# Redesigning a nanobody against glutaredoxin

The target is glutaredoxin: MADIMLYTLSTCGHCKRTKALLKECDVEYKSTDVDLLEGEEREETIAEVKKCNPRLSFPTLVIGDTVIVGFKENEIREALGK

The starting nanobody, numbered sequentially along its chain: QVQLVESGGALVQPGGSLRLSCAASGFTFRNYIMRWYRQAPGKEREWVAAIEPGTGYTTYEDSVKGRFTISRDDARNTVYLQMNSLKPEDTAVYYCAANRITILDDEYIFNAKQHWGQGTQVTVSS

Co-folded model of the target and the binder:
Amino acid sequence: MADIMLYTLSTCGHCKRTKALLKECDVEYKSTDVDLLEGEEREETIAEVKKCNPRLSFPTLVIGDTVIVGFKENEIREALGK
Amino acid sequence: QVQLVESGGALVQPGGSLRLSCAASGFTFRNYIMRWYRQAPGKEREWVAAIEPGTGYTTYEDSVKGRFTISRDDARNTVYLQMNSLKPEDTAVYYCAANRITILDDEYIFNAKQHWGQGTQVTVSS
């Protein structure tokens, strides 16, 4: 129901743990490895992340209006209702 | 001042092997995620491989998995790309890139300032 967007880095262990949890919860989500983007798309995506997470840290998980920074299993499950 | 200098590019026959090096200076190398990119003639630059600091965890673009290996030597401030089973489609200028990260308990802080090398030419042709 809620749109789910996951911002990650390509070699981020915490990001992998987050992906594994979302798969366990059987939810649909979009994700992008921000460090692999180039040009205008990279700059726009970095700006998007900074709007909800000024530290520019990963993973940054957006579930509707809720933003969860870092791999925080209990917070993620609560936001998903799982 | 941050500097990245690639070397090792050469002309090689299909099926051959080549090892690229990227020497880094001007920063604390062990705090940087290192990546290789390549740009073939007439194509957009594309990501090839990445290796994180600390654990040394690696990630590869699908077309190079099993053929290319990224590694790092923190003592020499150098990242390598070992390329095996080379194909004509691997022909490109190969670039080294670096971003500082800070690894915390549950998140990585990413510094968006990306540093690039000048590139080294790899040509795979008979």

All structures and binding outcomes here are computed rather than measured.

## CDR3 and the target's loops

The first mutant is D106E. The binder's Asp106, in CDR3, rests against the target's Phe71, and their backbones share a hydrogen bond. The predicted verdict on this replacement is that it is inconsequential. Glu106 keeps the backbone bond and packs against the target's Lys72 instead, which suggests that the main chain matters more here than side-chain length. The starting design remains the current lead.

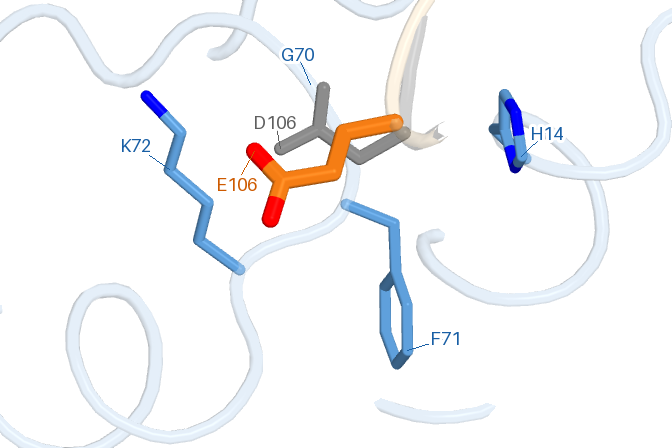
D106E near the target's Gly70, Phe71 and Lys72, with the old side chain gray, the new one orange and target residues blue. Each close-up shows one of several predicted models, with close polar atoms joined by dashes; the text counts only contacts that most of the models share.

N99H changes a CDR3 asparagine that only grazes the target's Arg42. After the replacement, predicted affinity is far lower, and Asn99 stays. The mutant cannot be placed reliably on the target, so contacts offer no explanation. Perhaps the asparagine supports the loop's shape in a way the larger ring cannot.

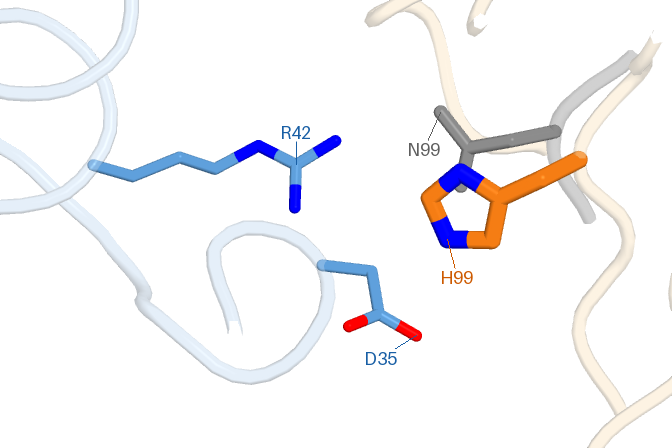
N99H beside the target's Asp35 and Arg42.

I109V trims a CDR3 side chain lying against the target's Arg55 and Ser57. Versus the current lead, it is predicted to bind about equally well and is not carried forward. Valine reaches the same loop residues, so isoleucine's extra carbon seems dispensable.

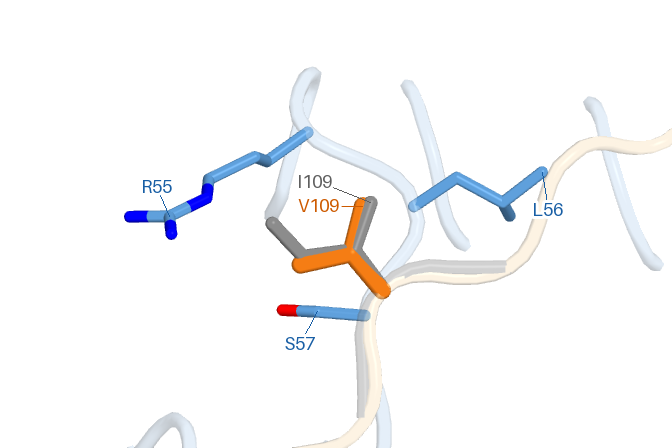
I109V beside the target's Arg55, Leu56 and Ser57.

Next comes Y108R. The binder's Tyr108 packs against the target's Leu9, Cys12 and His14, hydrogen-bonds to the Gly13 backbone, and pairs main chain to main chain with Phe58. The computed effect is negligible, leaving the current lead unchanged. Arginine loses the Gly13 and His14 contacts but keeps the others. Its long aliphatic stem can probably stand in for part of the ring.

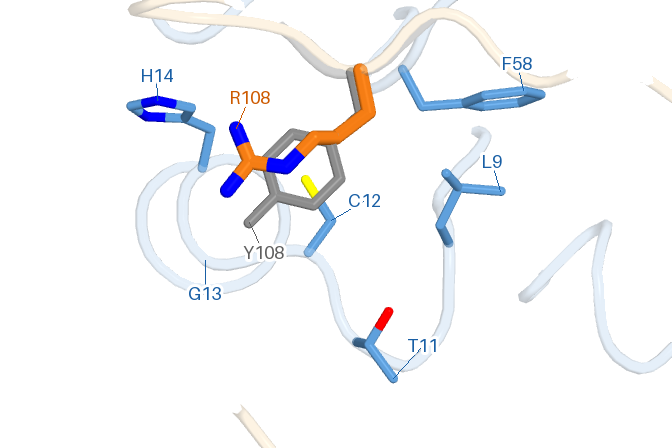
Y108R among the target's Leu9, Cys12, Gly13, His14 and Phe58.

## Around the target's Asp35 and Arg42

I33Q/Q114D alters two binder loops. Ile33, in CDR1, makes only glancing contact with the target's Ser10, Thr11 and Asp35, while Gln114, in CDR3, hydrogen-bonds to its Arg42. After these replacements, predicted affinity is higher, and the mutant becomes the current lead.

Gln33 now hydrogen-bonds to the target's Thr11 and Asp35, and Asp114 forms a salt bridge with Arg42. The binder's Arg35 also gains a hydrogen bond to the backbone of the target's Asp35. Both replacements make chemical sense, with an amide facing polar groups and a carboxylate facing a positive charge, but they arrive together and neither can claim the gain alone.

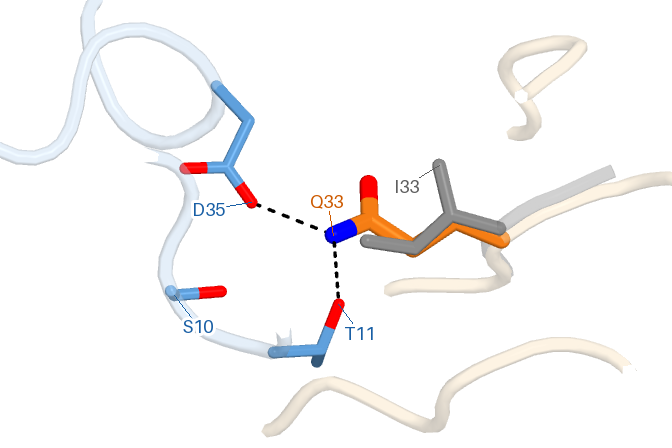
I33Q beside the target's Ser10, Thr11 and Asp35.

N111S shortens a CDR3 residue that brushes the target's Arg42 and Leu56. Against the current lead, modelled binding is about as good, and Asn111 is retained. Serine has no persistent contact with the target, and its neighbours Phe110 and Ala112 lose some of theirs, apparently at little cost.

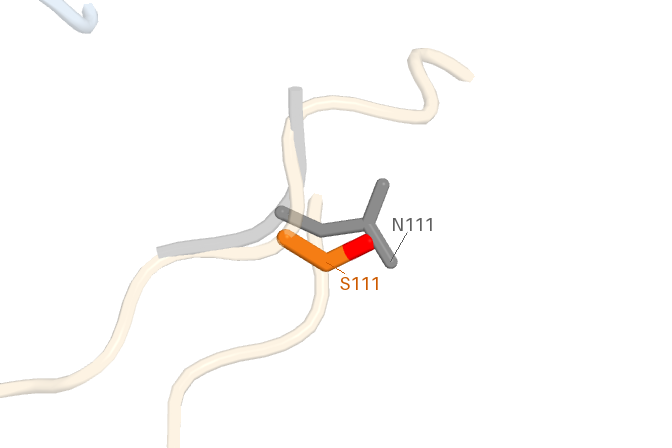
N111S, with no target residue near enough to be drawn.

## The target's loop around Thr11 and Cys12

Y108H returns to the binder tyrosine that touches the target's Leu9, Cys12, Gly13, His14 and Phe58. The prediction rates this replacement as beneficial, and it joins the current lead. Histidine keeps only the packing against Cys12 and the backbone bond to Phe58, so its contacts do not explain the gain. A compact polar ring may sit here more comfortably than either tyrosine or arginine. Simply letting go of Gly13 and His14 is unlikely to be the reason, since arginine does that too.

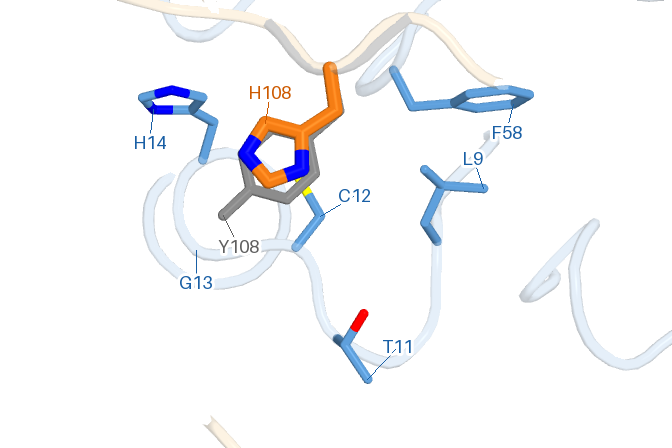
Y108H among the target's Leu9, Cys12, Gly13, His14 and Phe58.

In CDR2, E52S replaces a glutamate that leans on the target's Thr11. With serine in place, the expected affinity is higher, and this mutant takes over as the current lead. Ser52 still touches Thr11, and the other contacts are unchanged. One possible reason is that partly burying a carboxylate without a charged partner is costly, whereas a small neutral side chain sheds its water more easily.

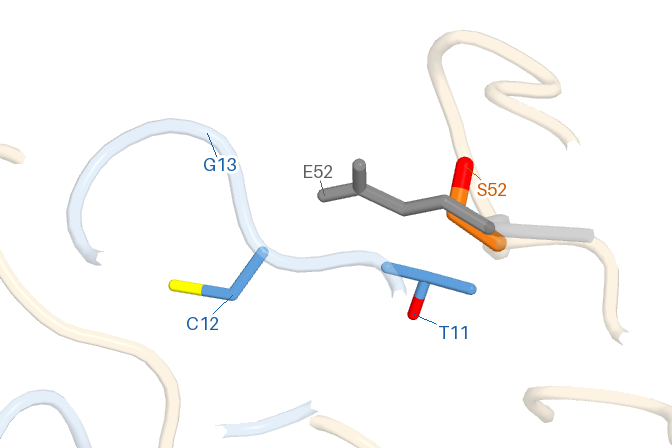
E52S beside the target's Thr11, Cys12 and Gly13.

## Packing against the target's Leu9, Asp35 and Leu36

I109R/F110W enlarges adjacent CDR3 residues. Ile109 lies against the target's Arg55 and Ser57, and Phe110 nestles among its Leu9, Asp35, Arg42 and Phe58, with a backbone bond to Leu56. Compared with the current lead, the mutant is predicted to bind worse and is set aside.

Trp110 keeps the phenylalanine's partners and adds packing against the target's Val34, Ile46 and Leu56, while Arg109 touches only Arg55. The indole may be crowded, or the two arginines may repel each other, and this pair cannot separate those possibilities. More contact evidently need not mean a better fit.

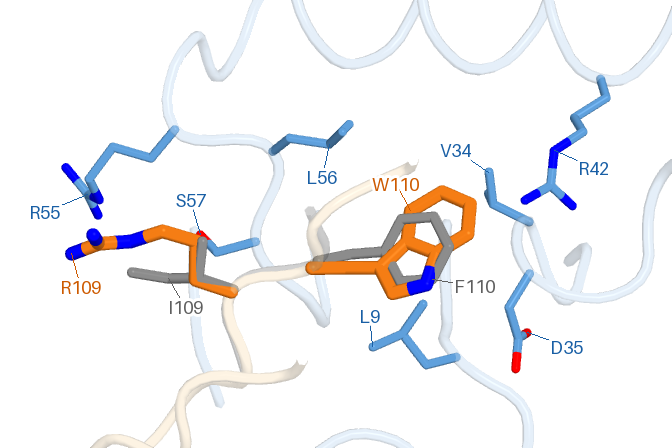
F110W and I109R with the target's Leu9, Val34, Asp35, Arg42, Arg55, Leu56 and Ser57.

R35Y/T59L spans CDR1 and CDR2. The binder's Arg35 hydrogen-bonds to the backbone of the target's Asp35 but sits near the like charge of its Arg42, and the binder's Thr59 touches the target's Ser10. The computed verdict is detrimental, so neither replacement is kept.

Tyr35 hydrogen-bonds to the target's Asp35 and packs against it and Leu36, while Leu59 still meets Ser10. The binder's Ser52, however, loses its contact with Thr11. The arginine may be worth more than its positive neighbour suggests, or leucine may suit this polar patch poorly.

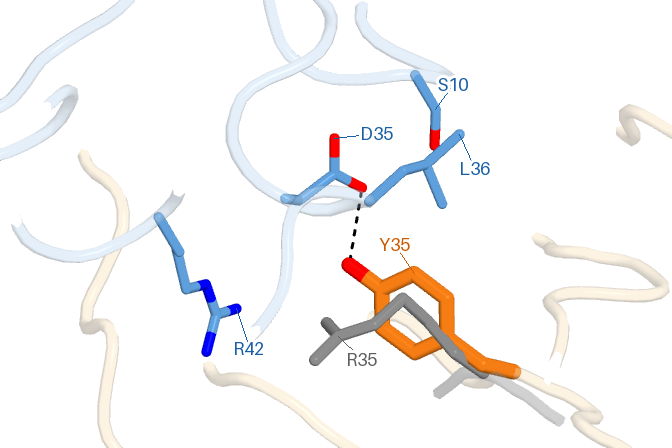
R35Y near the target's Ser10, Asp35, Leu36 and Arg42.

## Along the target's Thr11, His14 and Arg55

S52V/L104F changes the CDR2 serine touching the target's Thr11 and a CDR3 leucine whose backbone hydrogen-bonds to its His14. After these replacements, predicted affinity is much lower, and the current lead stands. Both contacts survive, so they do not account for the drop. A branched hydrophobic residue may fit badly at 52, or phenylalanine may disturb CDR3, but neither is tested alone.

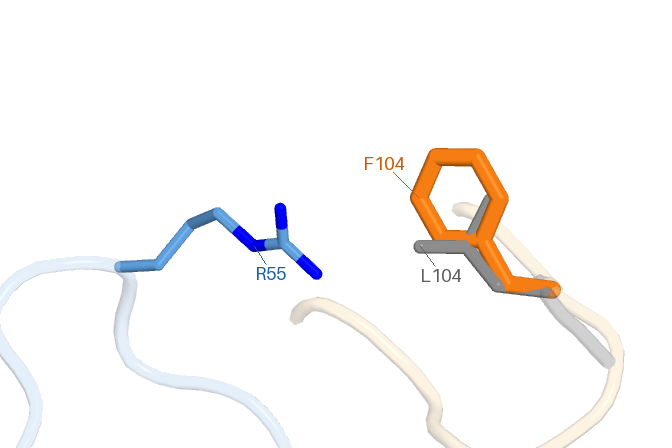
L104F with the target's Arg55.

E107Y replaces a CDR3 glutamate that forms a salt bridge with the target's Arg55, hydrogen-bonds to and packs against Ser57, and reaches His14 through its backbone. Versus the current lead, the mutant is predicted to bind far worse, so Glu107 stays. Tyrosine hydrogen-bonds to Arg55 and rests on the target's Ser57 and Val69, but the salt bridge and the hydrogen bonds to Ser57 and His14 are gone. Aromatic packing seems a poor substitute for that charged network.

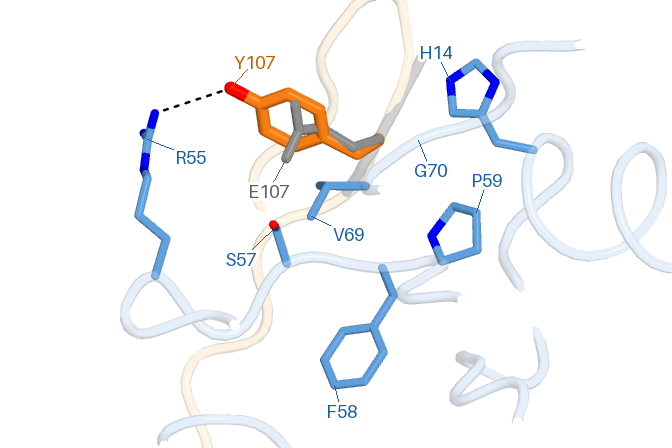
E107Y among the target's His14, Arg55, Ser57 and Val69.

I51V shortens a CDR2 residue at the very edge of contact with the target's Thr11. It comes out as inconsequential in the prediction and is not adopted. Valine is just as marginal to the interface, which probably explains the indifference.

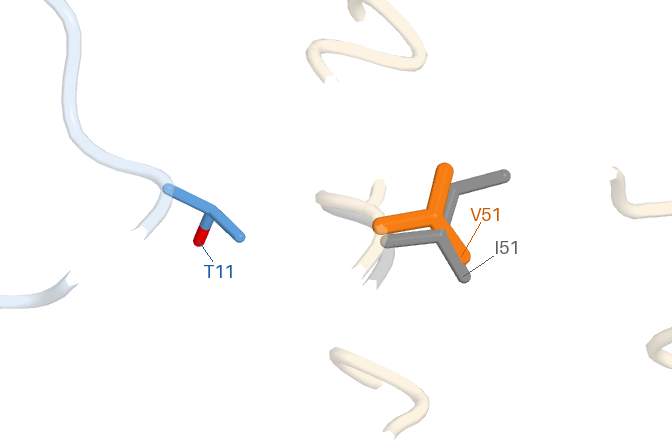
I51V near the target's Thr11.

## CDR1 and CDR3 beside the target's Asp35

Q33E puts a charge on the CDR1 glutamine that hydrogen-bonds to and packs against the target's Thr11 and Asp35. Computed affinity afterwards is about the same, and the current lead keeps Gln33. Glutamate retains the packing and the Thr11 bond, but loses the bond to Asp35 and now faces it with a like charge. The retained contacts, with a new bond from the binder's framework Tyr37 to the target's Leu36 backbone, may offset that cost.

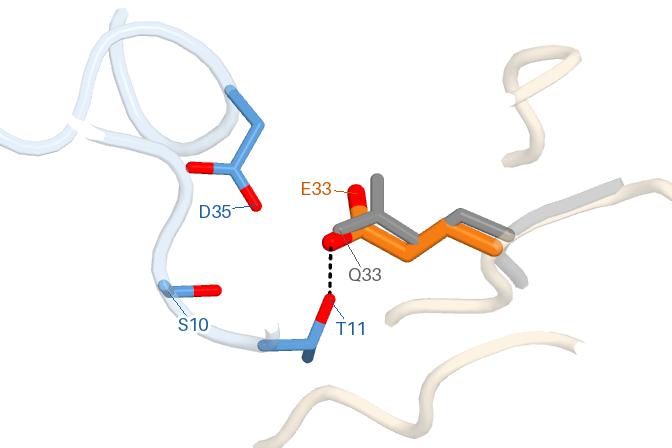
Q33E beside the target's Ser10, Thr11 and Asp35.

F110R exchanges the CDR3 ring seated among the target's Leu9, Asp35, Arg42 and Phe58 for a flexible cation. Relative to the current lead, it is expected to bind far worse and is dropped. No trustworthy arrangement of the complex emerges. Most likely, arginine gives up hydrophobic packing while bringing positive charge close to Arg42.

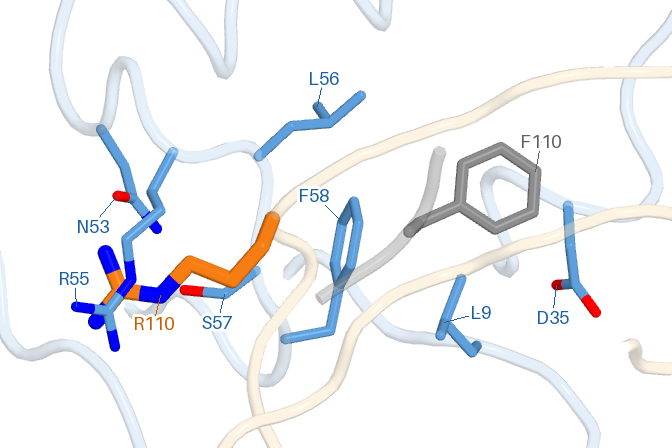
F110R laid onto the earlier design's pose, with the target's Leu9, Asp35, Leu56 and Phe58.

R35D reverses the charge of the CDR1 arginine that bonds to the target's Asp35 backbone and lies near its Arg42. The predicted verdict is strongly detrimental, so the binder keeps Arg35. The pose is again too uncertain to read. Although an acid might seem attractive near Arg42, a short aspartate cannot donate arginine's hydrogen bond and may be repelled by the target's Asp35.

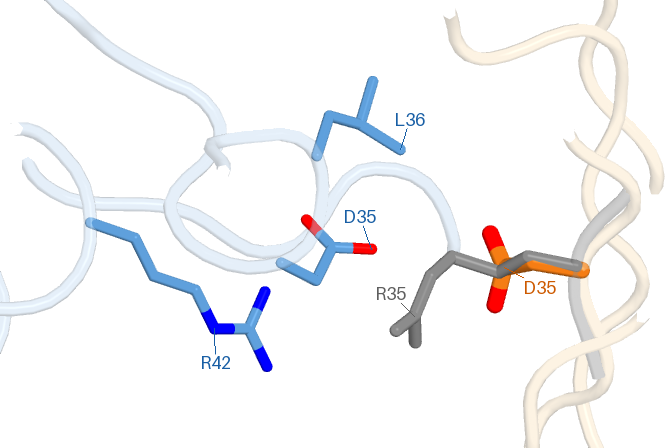
R35D laid onto the earlier design's pose, with the target's Asp35, Leu36 and Arg42.

## The whole interface

The best design carries I33Q/E52S/Y108H/Q114D. It is predicted to bind far better than the starting nanobody, with a confidently modelled interface.

Its sequence is: QVQLVESGGALVQPGGSLRLSCAASGFTFRNYQMRWYRQAPGKEREWVAAISPGTGYTTYEDSVKGRFTISRDDARNTVYLQMNSLKPEDTAVYYCAANRITILDDEHIFNAKDHWGQGTQVTVSS

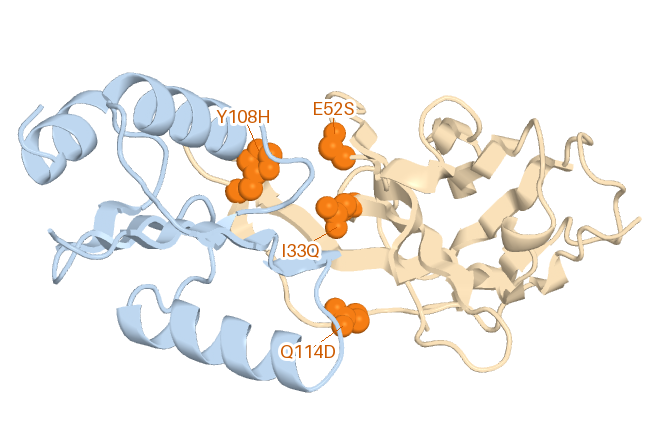
The final complex, with the target pale blue, the binder pale orange and side chains that differ from the start as orange spheres.

The predictions favor a CDR3 whose backbone hydrogen-bonds to the target's His14, Leu56, Phe58 and Phe71. On that loop they favor glutamate at 107 facing the target's Arg55, a compact histidine at 108 against its Cys12, and phenylalanine at 110 against its Leu9 and Phe58. Elsewhere in the binder, they prefer a small serine at 52, arginine at 35, and the combination of a hydrogen-bonding side chain at 33 with aspartate at 114. Conservative replacements at 51, 106, 109 and 111 make little predicted difference.

They argue against histidine at 99, tyrosine at 107, arginine at 110 and aspartate at 35, and against the pairs I109R/F110W, R35Y/T59L and S52V/L104F. On this surface, predicted binding gains more from well-matched polar groups than from added bulk.